# A minibinder for a Pseudomonas tail assembly chaperone

Our target is a tail assembly chaperone from Pseudomonas.

Target sequence: MASANKQQKRAKRAKTKAKQLRVSRTKPAAVAFDLPEYEDPYFLDALQDEFAERPRDFLSLFYEMQDAEEESGRIDMMVRMLGLILVMTNEQPELLNRENAENEATAAQNLVENTLIAYRRWADDIDQEAAERWLHSPEVQADFEIARASFKEVLKILWDLEDAPE

Starting binder: MSELFRAFLESDSYLNLFILFELFGPLIERIIERIERNNISVDEIGERMERRLESSGAANPPAVRRLLRFVVRILRRLLRRRRRRRR

A model of the two together, with the target as the first chain:
Amino acid sequence: MASANKQQKRAKRAKTKAKQLRVSRTKPAAVAFDLPEYEDPYFLDALQDEFAERPRDFLSLFYEMQDAEEESGRIDMMVRMLGLILVMTNEQPELLNRENAENEATAAQNLVENTLIAYRRWADDIDQEAAERWLHSPEVQADFEIARASFKEVLKILWDLEDAPE
Amino acid sequence: MSELFRAFLESDSYLNLFILFELFGPLIERIIERIERNNISVDEIGERMERRLESSGAANPPAVRRLLRFVVRILRRLLRRRRRRRR
Repeated sequence: MASANKQQKRAKRAKTKAKQLRVSRTKPAAVAFDLPEYEDPYFLDALQDEFAERPRDFLSLFYEMQDAEEESGRIDMMVRMLGLILVMTNEQPELLNRENAENEATAAQNLVENTLIAYRRWADDIDQEAAERWLHSPEVQADFEIARASFKEVLKILWDLEDAPE
Repeated sequence: MSELFRAFLESDSYLNLFILFELFGPLIERIIERIERNNISVDEIGERMERRLESSGAANPPAVRRLLRFVVRILRRLLRRRRRRRR
């Protein structure tokens, strides 16, 4: 089984190479997310304080996702990712790449799915096709729906509070 | 806002993410204004959210609870920043 040993060594080398590429690629990716600070958006300021080391690139986001996954599991990782992406898209609306999407809903879905795929590739040192199979597996899709439903529940709760009599 | 919230309730998976990104910030801002207008404590808001979670039938209450704690932290920081800017 020489190809299995080569695959494991290749996977380890790819993870090391991805870490090295983070150092060499951090500047282009960090520039994409490294926007000037905004003084007016209350939401962005609050999220910045909440995340003392607010993600300035996808690698920082991946570390936050990994911490959540290890501490509390996949659903919490996805919930954390959605919250952080929300912050990032408020700072850099062009992250919703509408040039490659038919509408804003498709762009949002593409960003989230591409982030999950890229995270899994980074965390497990697997290729694109394996990460896509992971994302589209029944268990992962079920957890993703729960994560989205969890955000939906939060918005319902916030809406009920905003709409409630004083 | 009610049109956007109604669309949120009726949307499929893809539209849900877009609407989530559009609704969250404005809702937080409106709750902050209500807190300041009515002098409600953030702890009281947190308790109200927890009670609604307990009655909601959420599929993963721990994940929702962690998000609600995150919301409470956002509310506290926004209130602090508003007080600083008034000075």

Nothing here is measured in a lab: both the structures and the effects of the mutations are computational predictions.

## Helices 3 and 4 and the loops

Introduced into this binder, Arg52Lys and Val71Thr are predicted to be neutral for binding. In helix 3, lysine keeps arginine's charge and lies against the same target residues, Ile157, Asp160 and Leu161. Position 71 only grazes the target either way. The starting design remains our parent sequence.

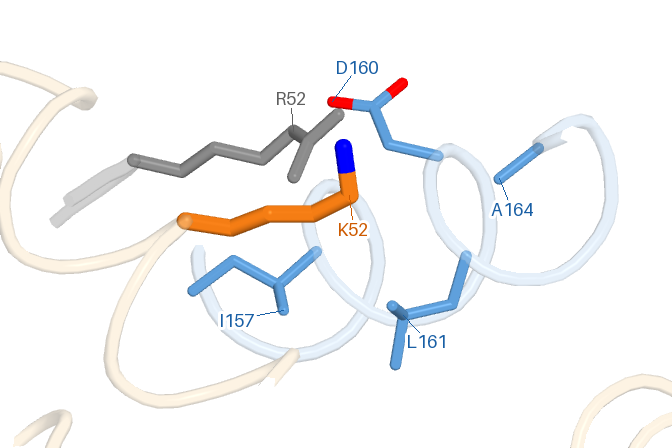
Arg52Lys beside target Ile157, Asp160 and Leu161, with the old side chain gray, the new one orange and target residues blue. The close-ups each come from a single predicted structure, whose polar contacts are dashed; the text counts only contacts that most of the models share.

Next, Leu15Tyr with Met49His: the prediction is a looser binder than the parent sequence. Loop position 15 still meets target Ala105, but histidine keeps only target Ile157, losing Leu161, and the pose shifts. A polar ring may suit that greasy patch poorly, though either mutation could be responsible.

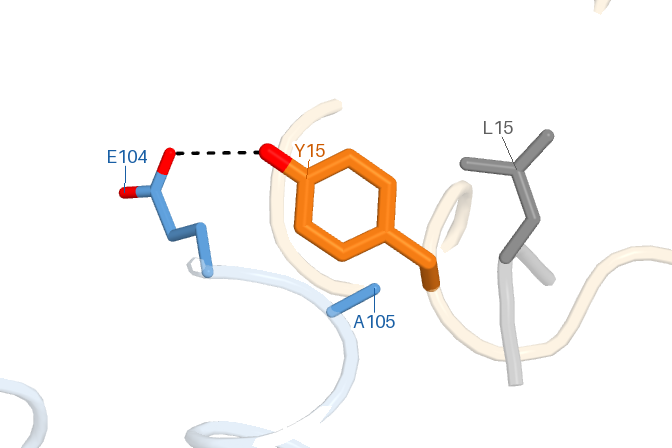
Leu15Tyr near target Glu104 and Ala105.

The Ile40Val, Phe70Leu variant probably binds about equally well, in the model. Position 40 is peripheral before and after. In helix 4, leucine gives up the ring's contacts with target Leu47, Glu50 and Phe51, so that patch seems dispensable in this pose. We keep neither mutation.

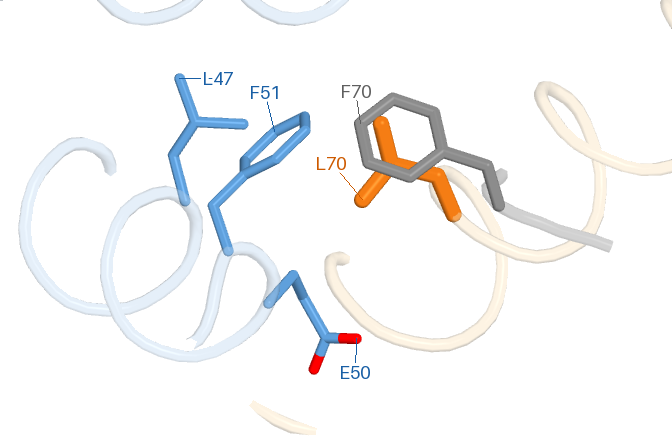
Phe70Leu with target Leu47, Glu50 and Phe51.

Together, Leu15Thr and Pro26Val are a predicted improvement. Threonine leaves target Ala105 and merely brushes Arg148, while position 26 makes no lasting contact as either residue. Binder Phe24 gains target Phe151. Direct contacts explain little, although removing a proline may steady helix 2. This becomes the parent sequence.

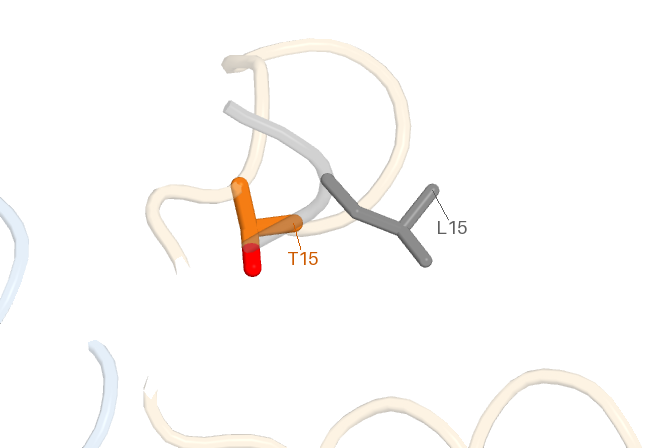
Leu15Thr, with the old binder laid onto the new pose and no target residue close enough to draw.

For Arg52Lys with Leu78Arg, we expect a tighter binder than the parent sequence. Lys52 adds target Leu161 to the Ile157 and Asp160 that arginine touches in this parent. In helix 4, Leu78 hardly reaches target Asn90, whereas arginine hydrogen-bonds to it. Since Arg52Lys was in a neutral pair earlier, that bond is a plausible but unproven explanation. Both mutations carry forward.

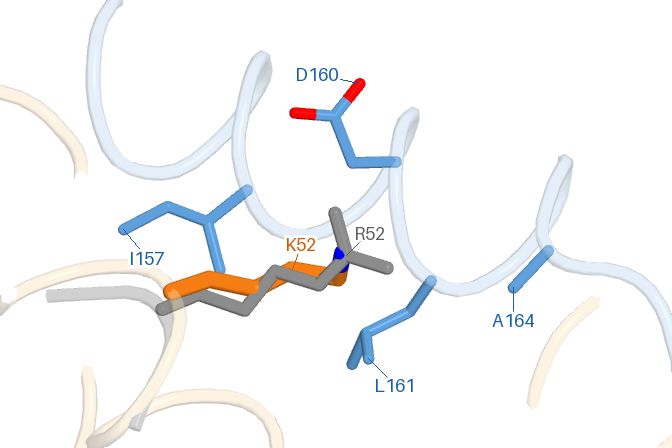
Arg52Lys beside target Ile157, Asp160 and Leu161.

## Helices 1 and 2 and their neighbors

The Phe18Asp, Gly25Gln variant probably binds better, by prediction. Phe18, in helix 2, rests on target Glu104, Ala105 and Ala108. Aspartate instead nestles along target residues 105 to 108 and hydrogen-bonds to the backbone of Ala107, Ala108 and Gln109. A helix begins there, so the carboxylate plausibly caps its exposed amide groups. Gln25 skims target Thr89 and Asn90 and may also be a better helix former than glycine. Both join the parent sequence.

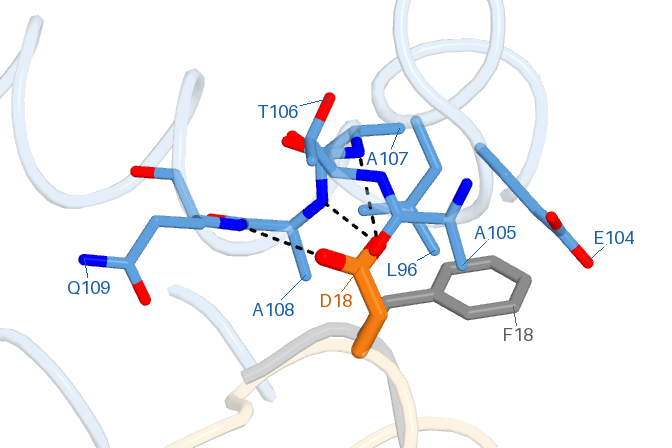
Phe18Asp beside target Ala105 through Gln109.

In this new background, Phe24Met and Ala63Tyr are computed to be a neutral change. Methionine keeps target Leu86, Phe151 and Leu155, trading Leu158 for Val154. Tyrosine spreads over target Ile75, Asp76, Val79 and Ile146, where alanine made little contact. Added contact brings no net benefit, and the parent sequence stands.

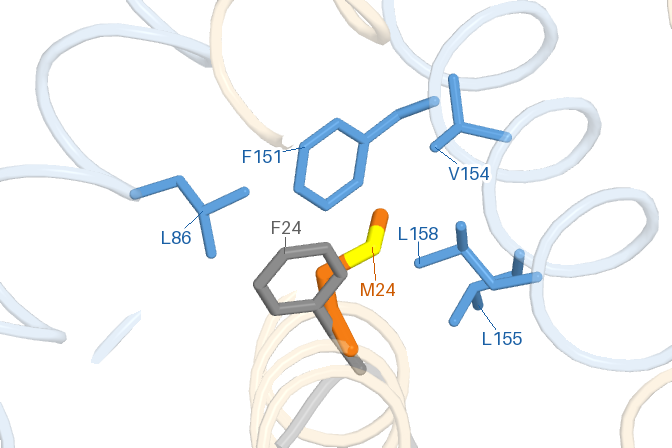
Phe24Met among target Leu86, Phe151, Val154, Leu155 and Leu158.

Ser2Ala with Ile74Val: the modelled binder is likely on par with the parent sequence. Ala2 picks up target Trp159, while the shorter Val74 loses target Leu86 but retains Val87 and Asn90. These small changes may cancel or simply matter little, and we keep neither.

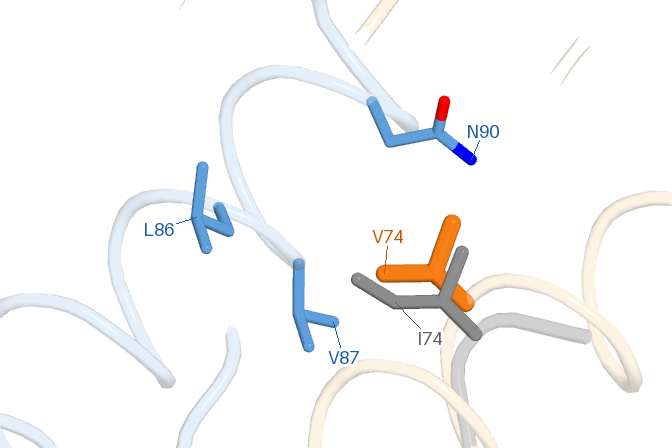
Ile74Val against target Leu86, Val87 and Asn90.

The Met1Leu, Gly57Asp variant is predicted to bind about equally well. Neither loop position holds a steady contact before or after, which fits the result. A new salt bridge between binder Arg80 and target Asp45 brings no evident gain, so we move on without them.

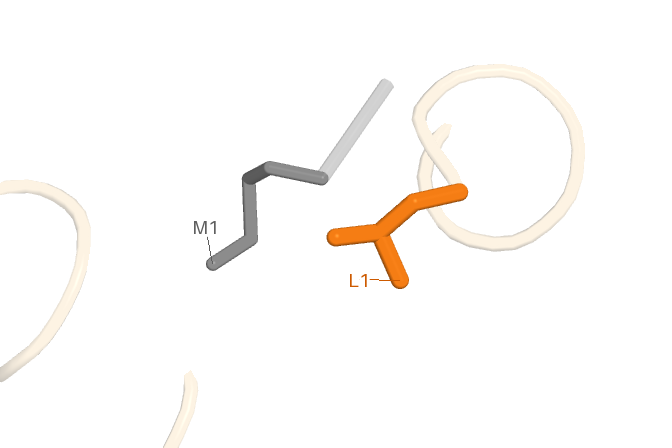
Met1Leu, with the old binder laid onto the new pose and no target residue within drawing range.

Introduced together, Leu27Ala and Arg73Glu are expected to be neutral. Alanine loses target Leu155 but still meets Leu158 and Trp159. Glu73 forms a salt bridge with target Arg56 and touches Val87, where arginine had no stable partner. A gain may offset a loss, and the parent sequence is unchanged.

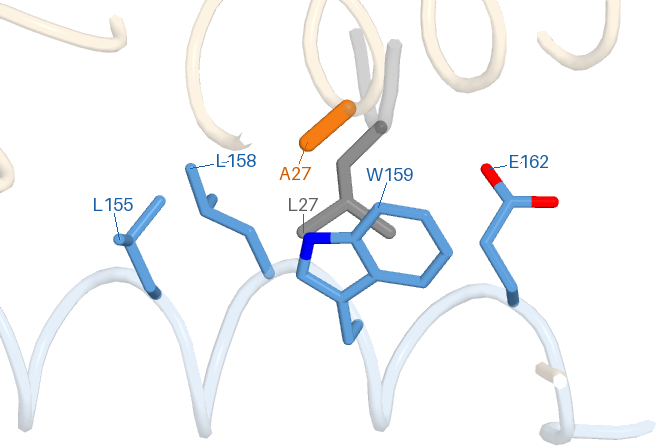
Leu27Ala with target Leu155, Leu158, Trp159 and Glu162.

## Around target Asn90 and the last helix

With Met49Trp and Arg78Asn, predicted binding is again level with the parent sequence. Tryptophan keeps target Ile157 and Leu161 and adds Leu158, so this patch appears to accept a large hydrophobic ring. Asn78 packs less against target Asn90 but preserves the hydrogen bond, suggesting that polarity matters more than charge. Neither is adopted.

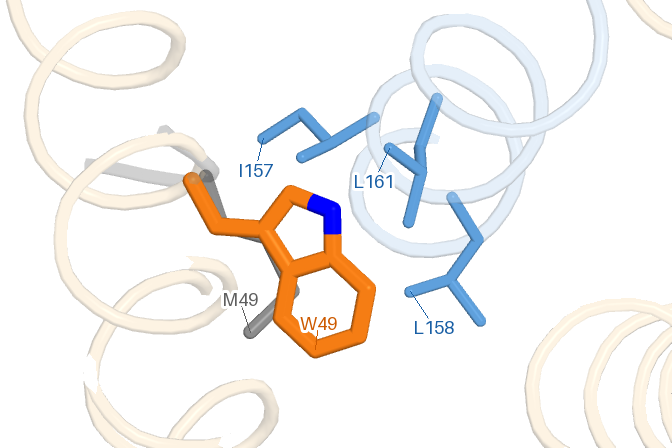
Met49Trp against target Ile157, Leu158 and Leu161.

The Phe21Trp, Leu23Phe variant probably binds much as its parent does, in the model. Tryptophan keeps most of phenylalanine's pocket, including target Ile85, Leu86 and Phe151, swaps Leu96 for Leu82, and hydrogen-bonds to Thr89. Position 23 still only grazes target Leu155. The extra bulk seems tolerated but unrewarded, so we leave it out.

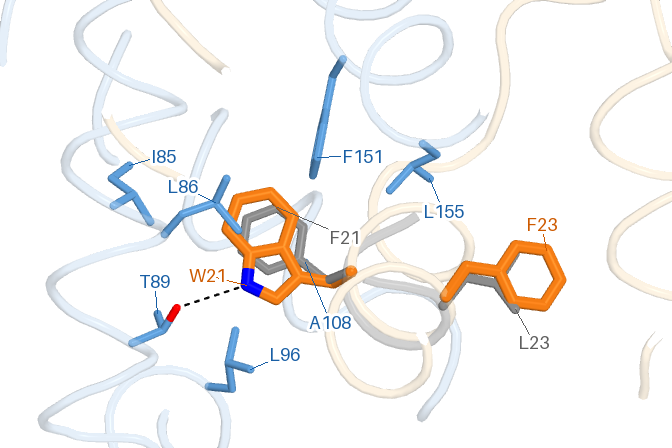
Phe21Trp and Leu23Phe, with target Ile85, Leu86, Thr89, Phe151 and Leu155.

## Both sides of the interface

Applied to the parent sequence, Asn60Ile and Phe70Gln are a predicted setback. Ile60 loses asparagine's faint contacts, and nearby binder Ala58 and Val64 release target Glu153. Phe70 by now lies on target Arg80, Gly83 and Leu84; glutamine reaches only Gly83 and Val87. The ring may matter more here than on its earlier patch, or the loop mutation may be to blame.

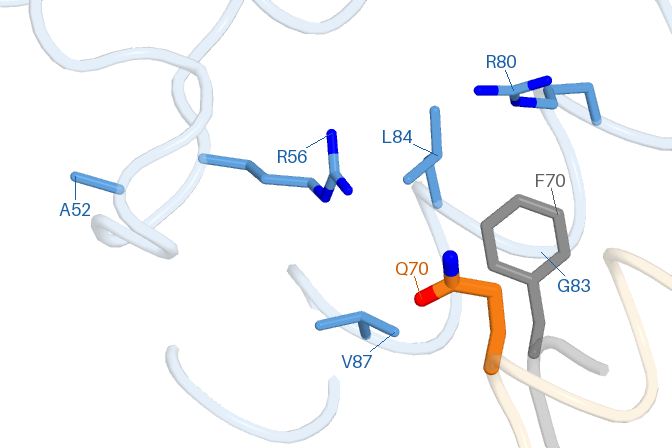
Phe70Gln near target Arg80, Gly83, Leu84 and Val87.

For Asp18Pro with Leu27Phe, we expect a looser binder than the parent sequence. Phe27 touches the same target residues as leucine: Leu155, Leu158 and Trp159. Proline keeps only target Ala105 and Thr106 and cannot make aspartate's backbone hydrogen bonds. That supports the capping idea, although proline could also distort the binder's helix.

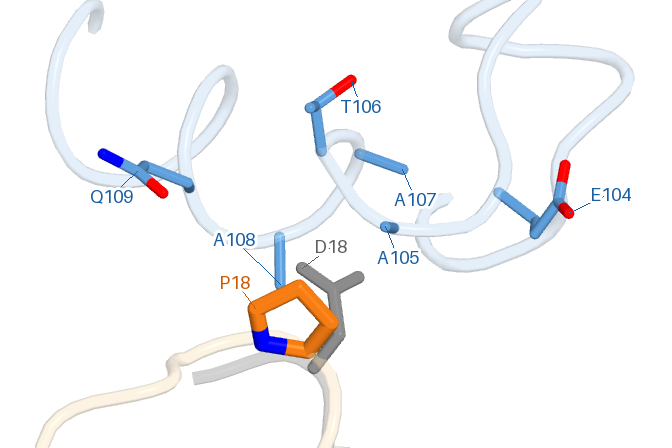
Asp18Pro beside target Ala105 through Gln109.

The Leu67Arg, Arg78Leu variant probably binds worse, according to the prediction. Leu67 sits among target Val79, Leu82, Ser150, Phe151 and Val154. Arginine keeps just Val79 and Val154 and forms a salt bridge with target Asp76. Leu78 loses the hydrogen bond to target Asn90, and binder Asp18 loosens its hold too. The salt bridge apparently cannot repay these losses.

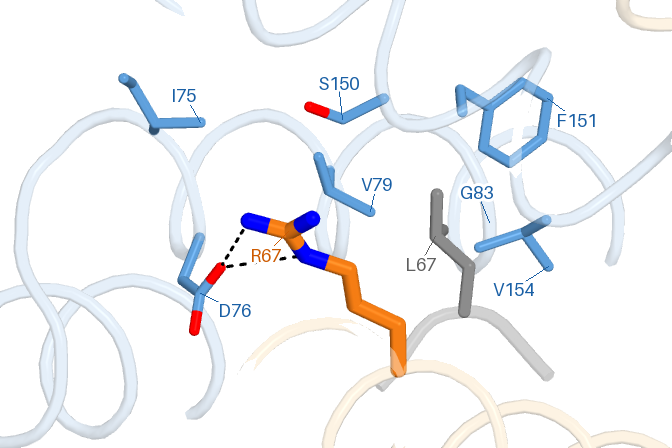
Leu67Arg among target Asp76, Val79, Phe151 and Val154.

## What this target wants

The best design carries Leu15Thr, Phe18Asp, Gly25Gln, Pro26Val, Arg52Lys and Leu78Arg. It is predicted to bind far better than the start, with a confidently modelled interface.

Final binder: MSELFRAFLESDSYTNLDILFELFQVLIERIIERIERNNISVDEIGERMERKLESSGAANPPAVRRLLRFVVRILRRRLRRRRRRRR

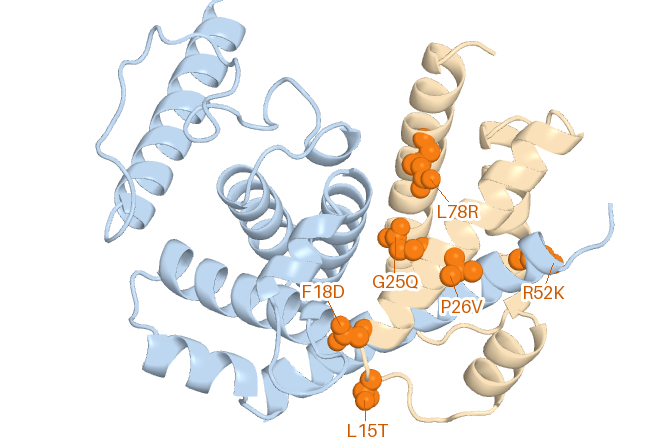
The final complex, with the target pale blue, the binder pale orange and side chains that differ from the start as orange spheres.

The predictions favor a hydrophobic core, with binder Leu20, Phe21, Phe24 and Leu67 gathered around target Phe151, and Leu27 and Met49 further along that target helix. Tryptophan at 21 or 49 and methionine at 24 appear acceptable, without improving anything.

Around that core, they favor polar side chains with specific partners: aspartate at binder position 18 for the backbone of target Ala107 to Gln109, and arginine or asparagine at 78 for target Asn90. In the final model, binder Arg34, Arg48, Arg66, Arg77 and Arg81 also pair with target acids, though none was mutated.

They disfavor proline at binder position 18, arginine at 67, histidine at 49, glutamine at 70 and a return to leucine at 78. Each came with a second mutation, so treat these as cautions about pairs rather than verdicts on single residues.